# Substitutions in a nanobody against a transcriptional regulator

The target is a transcriptional regulator, or possibly one domain of it, and the binder is a 121-residue nanobody. Every structure and binding effect described here is predicted by computation, not measured.

Target sequence: MAALNAVAKRIHNVSPDPVQLTLDDGSTAVYRMHSTEFFQQEFQAEGERVDEADAEYRLITSEDNESVLIGRSGADEDGWTMVGEVTEAVRDEG

Starting design: QVQLVESGGGLVQAGGSLRLSCAASGFTRPVWRMEWYRQAPGKEREGVASIGRGGHGTRYADSVKGRFTISRDNAKNTVYLQMNSLKPEDTAVYYCNVEVMRGVTGDDEYWGQGTQVTVSA

Residues are numbered sequentially along each chain, not by an antibody scheme. The starting design lays all three CDR loops against a surface made mostly of target strands. In CDR1, Arg29 pairs with the target's Glu42, while Pro30 and Trp32 pack against the strands. In CDR2, Arg53 and Arg59 form salt bridges with target Glu37 and Glu56. CDR3 gathers around target Arg58 and the hydrophobic patch beside it.

Each design is built on the reference, the best design so far, and compared with it.

## Design 1: M101I

M101I gives a far poorer predicted binder. Met101 in CDR3 packs against target Gln44, Arg58 and Ile60, whereas the isoleucine design cannot be placed with confidence. Both side chains are hydrophobic, so the site may need methionine's length and flexibility. The starting design remains the reference.

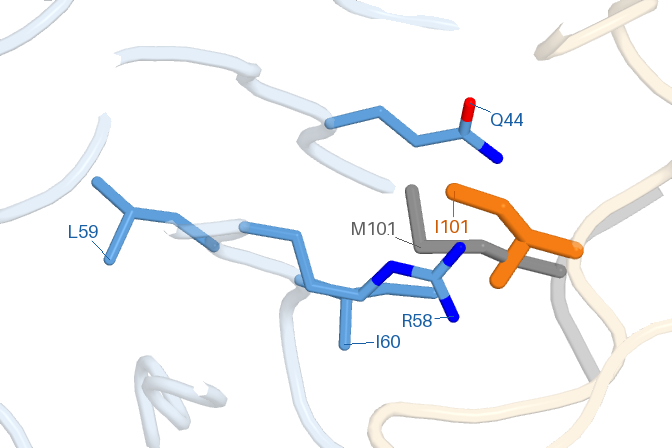
M101I beside target Gln44, Arg58 and Ile60, with the old side chain gray, the new one orange and target residues blue. Only one of the repeated predictions is pictured each time, with dashes for its possible hydrogen bonds; the discussion ignores those that don't recur across predictions.

## Design 2: R29E and G103K

With R29E and G103K, the modelled interface deteriorates sharply. In the reference, binder Arg29 pairs with target Glu42, and the Gly103 backbone hydrogen-bonds to target Arg58. No reliable pose emerges for the new design. Glutamate facing glutamate could be repulsive, but either substitution may be responsible. Neither is kept.

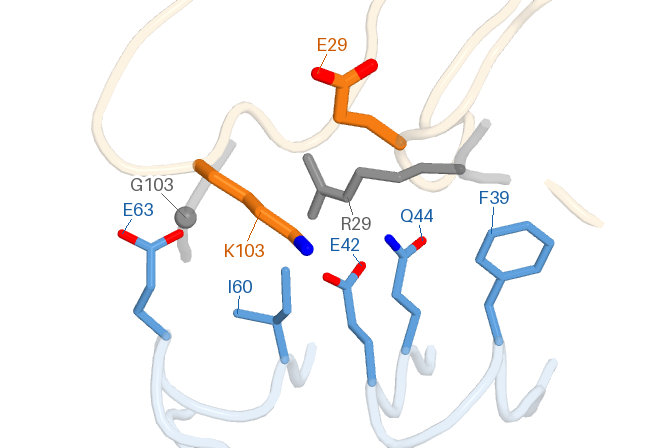
R29E and G103K, overlaid on the reference pose near target Glu42 and Ile60.

## Design 3: V104L and T105M

The design carrying V104L and T105M scores far below the reference. In CDR3, Val104 makes a backbone hydrogen bond to target Arg58 and nestles against Ile60, Leu69 and Ile70, while Thr105 rests on target Trp80, Thr81 and Met82. The longer replacements leave the placement uncertain, perhaps by overfilling this patch, and are dropped.

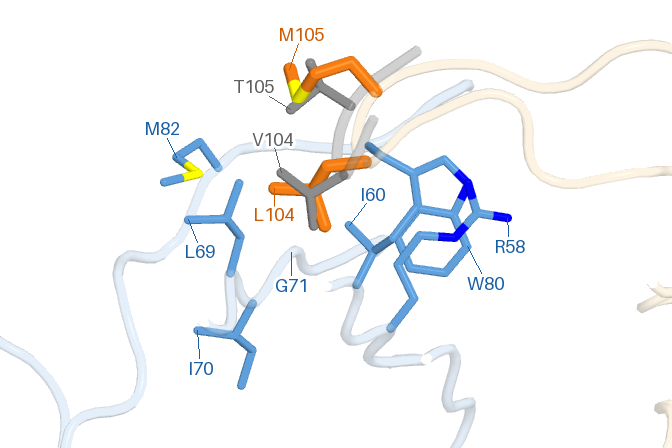
V104L and T105M among target Ile60, Leu69, Trp80 and Met82.

## Design 4: T28M and P30V

T28M with P30V is predicted to diminish binding. In CDR1, Thr28 only grazes target Phe39, while Pro30 lies against Phe39 and Gln44. The substituted design has no dependable pose. Losing proline's rigid ring could loosen the loop, though the methionine may also contribute. The reference stands.

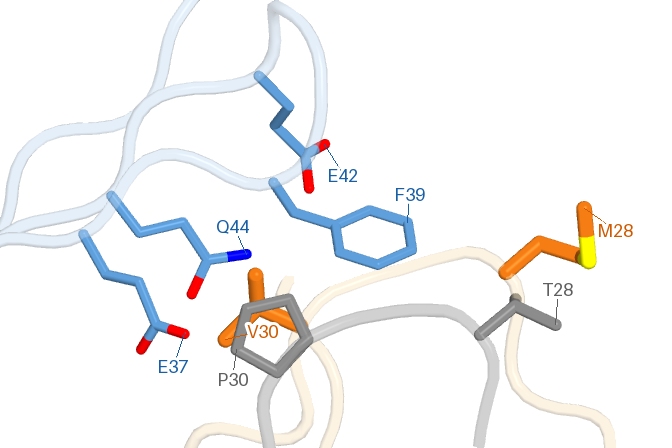
T28M and P30V near target Phe39 and Gln44.

## Design 5: R53K and G103K

Combining R53K and G103K produces a much poorer predicted binder. The original residues supply a salt bridge to target Glu37 and a backbone hydrogen bond to target Arg58, respectively, but the new design cannot be positioned reliably. Since lysine preserves the charge at 53, suspicion falls more on G103K, which this pair shares with design 2. The pair is discarded.

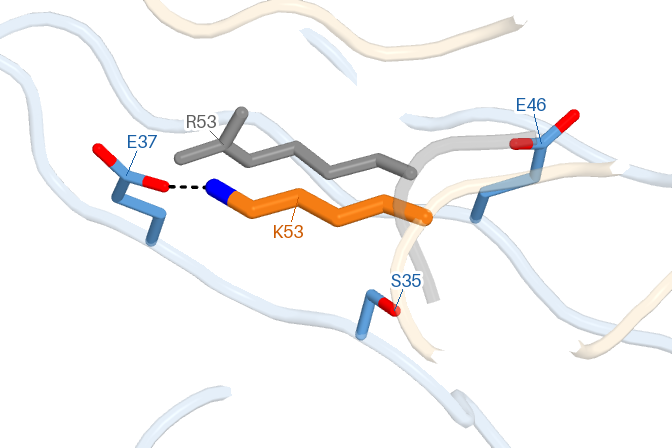
R53K beside target Ser35, Glu37 and Glu46.

## Design 6: G54L and D107Y

G54L and D107Y together score far below the reference. Gly54 in CDR2 just brushes target Ser35, and Asp107 in CDR3 pairs with target Arg58. Leucine brings bulk to a polar area and tyrosine removes the charge that complements Arg58. Either could explain why no convincing pose is found, and neither is retained.

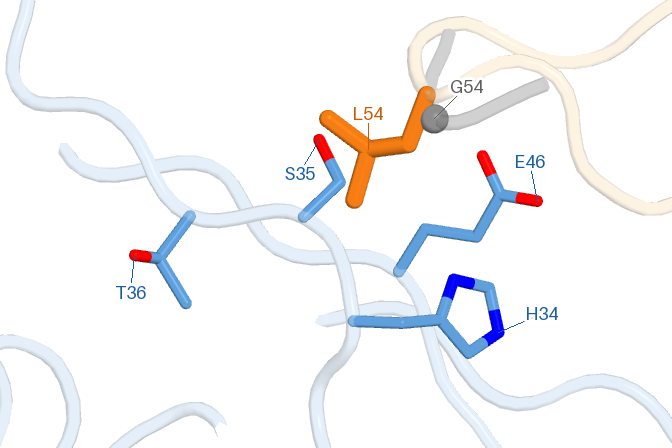
G54L, overlaid on the reference pose near target His34, Ser35 and Glu46.

## Design 7: T28V and G103Y

The modelled interface deteriorates with T28V and G103Y. Binder Thr28 has only a glancing contact with target Phe39, whereas Gly103 bonds through its backbone to target Arg58. The new design's placement is unresolved. Valine is close to threonine in shape, making the large tyrosine the likelier cause. The reference is unchanged.

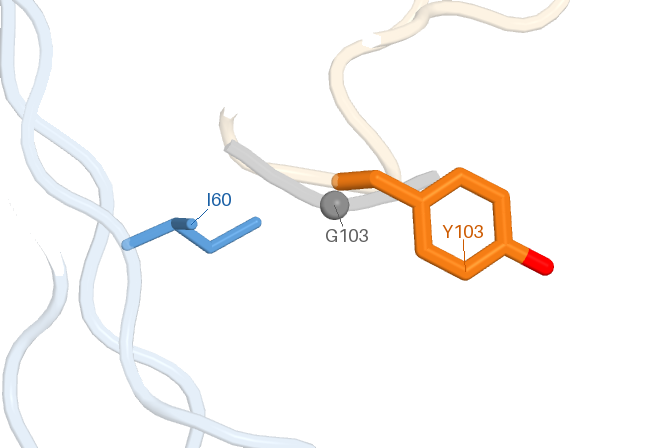
G103Y next to target Ile60.

## Design 8: G52S and R53K

G52S with R53K is predicted to boost binding. Gly52 in CDR2 scarcely reaches target Glu46, but Ser52 hydrogen-bonds to it. Lys53 keeps the salt bridge to target Glu37 and adds a backbone hydrogen bond to Glu46, as does the neighbouring Gly54. Binder Trp32 trades contact with target Ala45 for Trp80.

The gain plausibly comes from surrounding the target's Glu46 with hydrogen-bond donors, although this design cannot divide the credit between the substitutions. It becomes the reference.

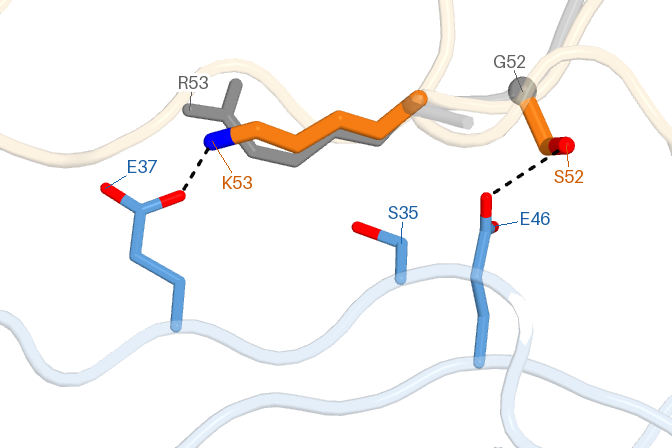
G52S and R53K facing target Ser35, Glu37 and Glu46.

## Design 9: K53R and M101Y

K53R plus M101Y yields a far poorer predicted binder. Binder Lys53 engages target Glu37 and Glu46, and Met101 sits against target Gln44, Arg58 and Ile60. After the substitutions there is no trustworthy pose. Arginine is accommodated at 53 in the starting design, so the rigid tyrosine ring is the stronger suspect. Design 8 remains the reference.

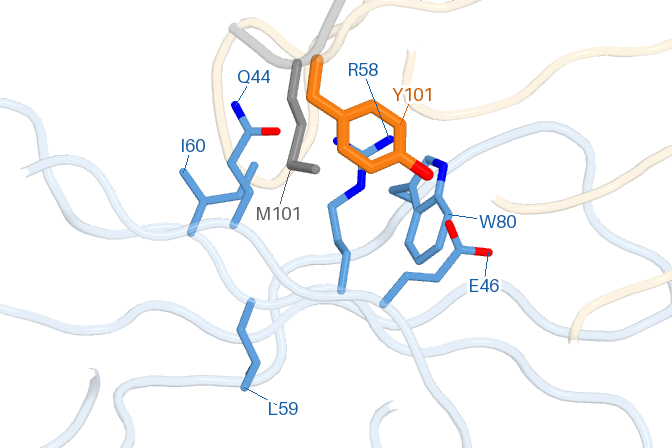
M101Y among target Gln44, Arg58 and Ile60.

## Design 10: G54S

With G54S, the modelled interface improves greatly. Gly54 offers target Glu46 only a backbone hydrogen bond. Ser54 keeps it, adds a side-chain hydrogen bond to the same glutamate and packs against target His34. Binder Trp32 also regains contact with target Ala45.

This lone substitution earns the credit, probably because a small hydroxyl group can reach the carboxylate without crowding the loop. Design 10 is the new reference.

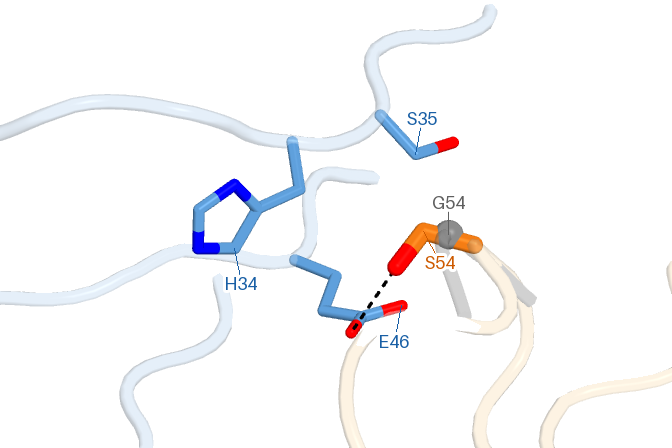
G54S beside target His34, Ser35 and Glu46.

## Design 11: K53R and M101Y

Applied to the Ser54 reference, K53R and M101Y again score far below their parent. The contacts of binder Lys53 with target Glu37 and Glu46, and of Met101 around target Ile60, give way to an uncertain pose. The added hydrogen bonding in CDR2 evidently cannot offset this pair, which is set aside.

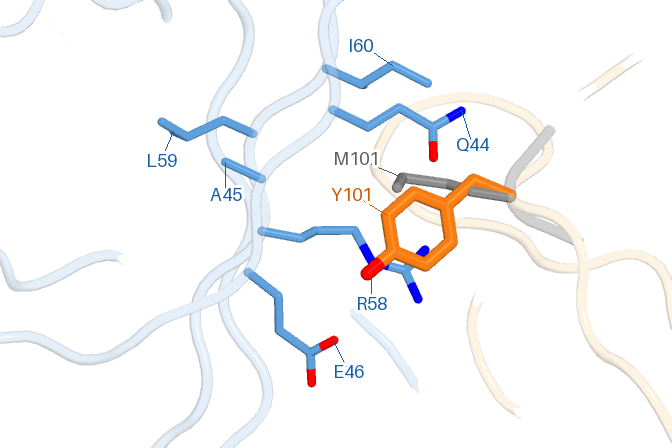
M101Y near target Gln44, Glu46, Arg58 and Ile60.

## Design 12: G106Q and E109N

G106Q and E109N make a better predicted binder. In CDR3, Gln106 only skims target Arg58, as the glycine does, and position 109 has no lasting target contact before or after. The contacts do not explain the gain. Removing a negative charge near an acidic target might help, but that is conjecture. Both substitutions enter the reference.

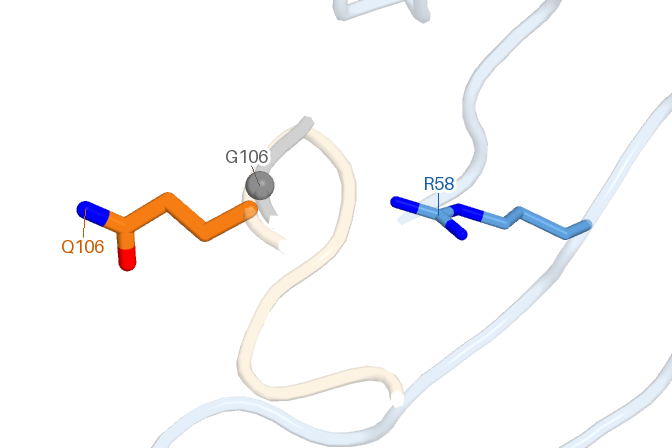
G106Q near target Arg58.

## Design 13: S52P and V104I

S52P with V104I is predicted to diminish binding severely. Proline at 52 loses serine's hydrogen bond to target Glu46. Binder Ile104 retains valine's contacts and extends its packing to target Arg58, Leu59, Gly71 and Met82. Elsewhere, binder His56 and Arg59 lose hydrogen bonds to target His34 and the Gly74 backbone.

The extra packing apparently does not make up for a disturbed CDR2, though isoleucine's own effect is unknown. Design 12 stays the reference.

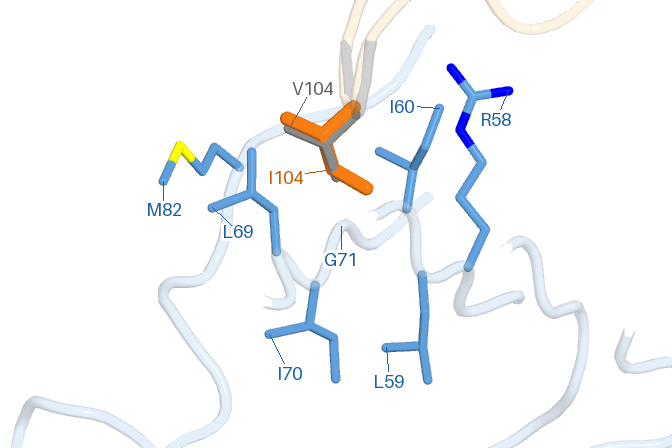
V104I against target Arg58, Ile60, Leu69, Ile70 and Met82.

## Design 14: M101T and R102L

The M101T and R102L design scores below the reference. Binder Thr101 still touches target Ile60 but no longer reaches Gln44 or Arg58, and Leu102 gives up arginine's faint contact with Ile60. Binder Trp32 picks up target Gln44, Ile60 and Trp80, while Pro30 leaves target Glu37 and Phe39 and Ser52 loses its bond to target Glu46.

This suggests that a shorter residue at 101 lets the other loops shift, although R102L may contribute. Neither substitution is carried forward.

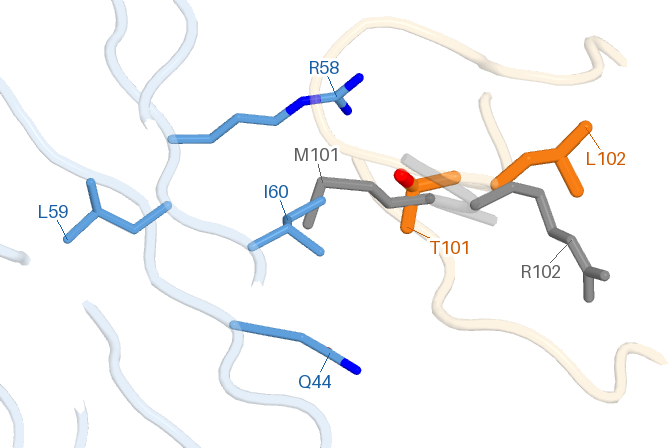
M101T and R102L near target Gln44, Arg58 and Ile60.

## Design 15: R29T and G103V

Under R29T and G103V, the modelled interface deteriorates drastically. Threonine cannot replace the salt bridge from binder Arg29 to target Glu42, and a branched valine may strain the backbone where Gly103 bonds to target Arg58. With no credible pose, their effects cannot be separated. The reference holds.

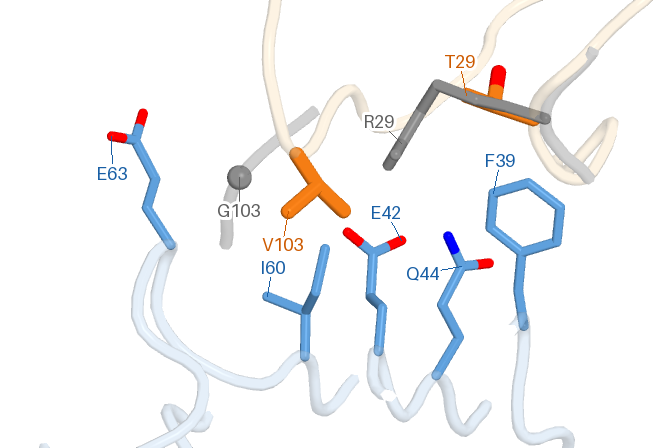
R29T and G103V, overlaid on the reference pose near target Glu42 and Ile60.

## Design 16: G103F

G103F alone gives a far poorer predicted binder. Phe103 preserves the backbone hydrogen bond to target Arg58 and binder Trp32 gains contact with target Gln44, so the contacts do not account for the decline. Together with the designs carrying lysine, tyrosine or valine here, the result suggests that CDR3 needs glycine's small size or backbone freedom. Gly103 stays.

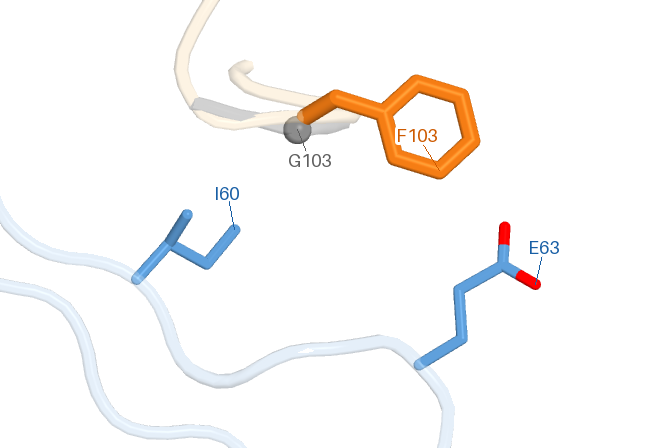
G103F beside target Ile60 and Glu63.

## Design 17: K53R

K53R by itself is predicted to diminish binding. Like lysine, arginine at binder position 53 forms a salt bridge with target Glu37 and a backbone hydrogen bond to Glu46, leaving no change in contacts to explain the result. The slimmer lysine may fit this loop better, and it is retained. The steeper declines in designs 9 and 11 hint at an additional cost from M101Y.

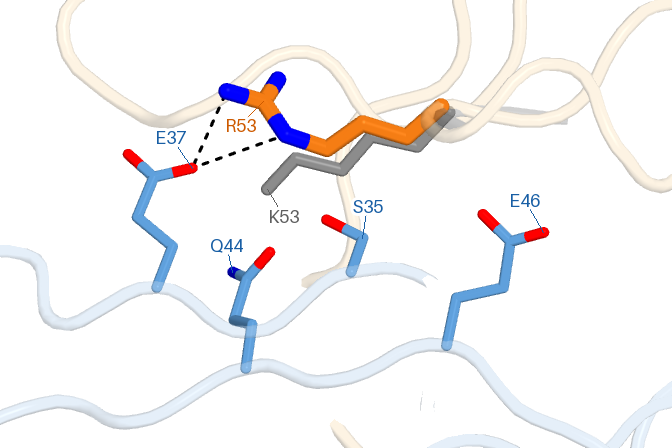
K53R near target Glu37, Gln44 and Glu46.

## What this target wants from a binder

The best design overall is design 12, which carries G52S, R53K, G54S, G106Q and E109N. It is a far better predicted binder than the start, with a confidently modelled interface.

Final design: QVQLVESGGGLVQAGGSLRLSCAASGFTRPVWRMEWYRQAPGKEREGVASISKSGHGTRYADSVKGRFTISRDNAKNTVYLQMNSLKPEDTAVYYCNVEVMRGVTQDDNYWGQGTQVTVSA

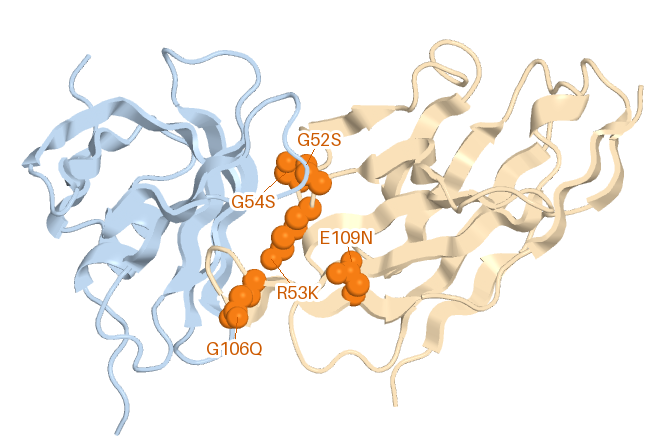
The final complex, with the target pale blue, the binder pale orange and side chains that differ from the start as orange spheres.

The predictions favor small hydrogen-bond donors around the target's Glu46. Binder Ser52 and Ser54 fill this role, with the clearest evidence for Ser54. Positive side chains complement the other glutamates: binder Lys53, preferred here to arginine, meets target Glu37, Arg29 meets Glu42, and Arg33 and Arg59 meet Glu56. Binder Pro30 and Trp32 provide packing against the strands, and His56 engages target His34.

In CDR3, the predictions favor a long, flexible methionine at 101, glycine at 103, and the compact Val104 and Thr105 against the target's hydrophobic patch. Target Arg58 is held by the backbones of binder residues 103 and 104 and by the negative charge of Asp107. Gln106 and Asn109 help as a pair, for reasons that remain unclear.

The clearest changes to avoid are replacing Met101 or putting a side chain at 103. Designs that remove the charge at 29 or 107, replace Pro30, place proline at 52 or leucine at 54, or enlarge 104 and 105 also fare worse in the predictions, though each of these substitutions is tested only alongside another.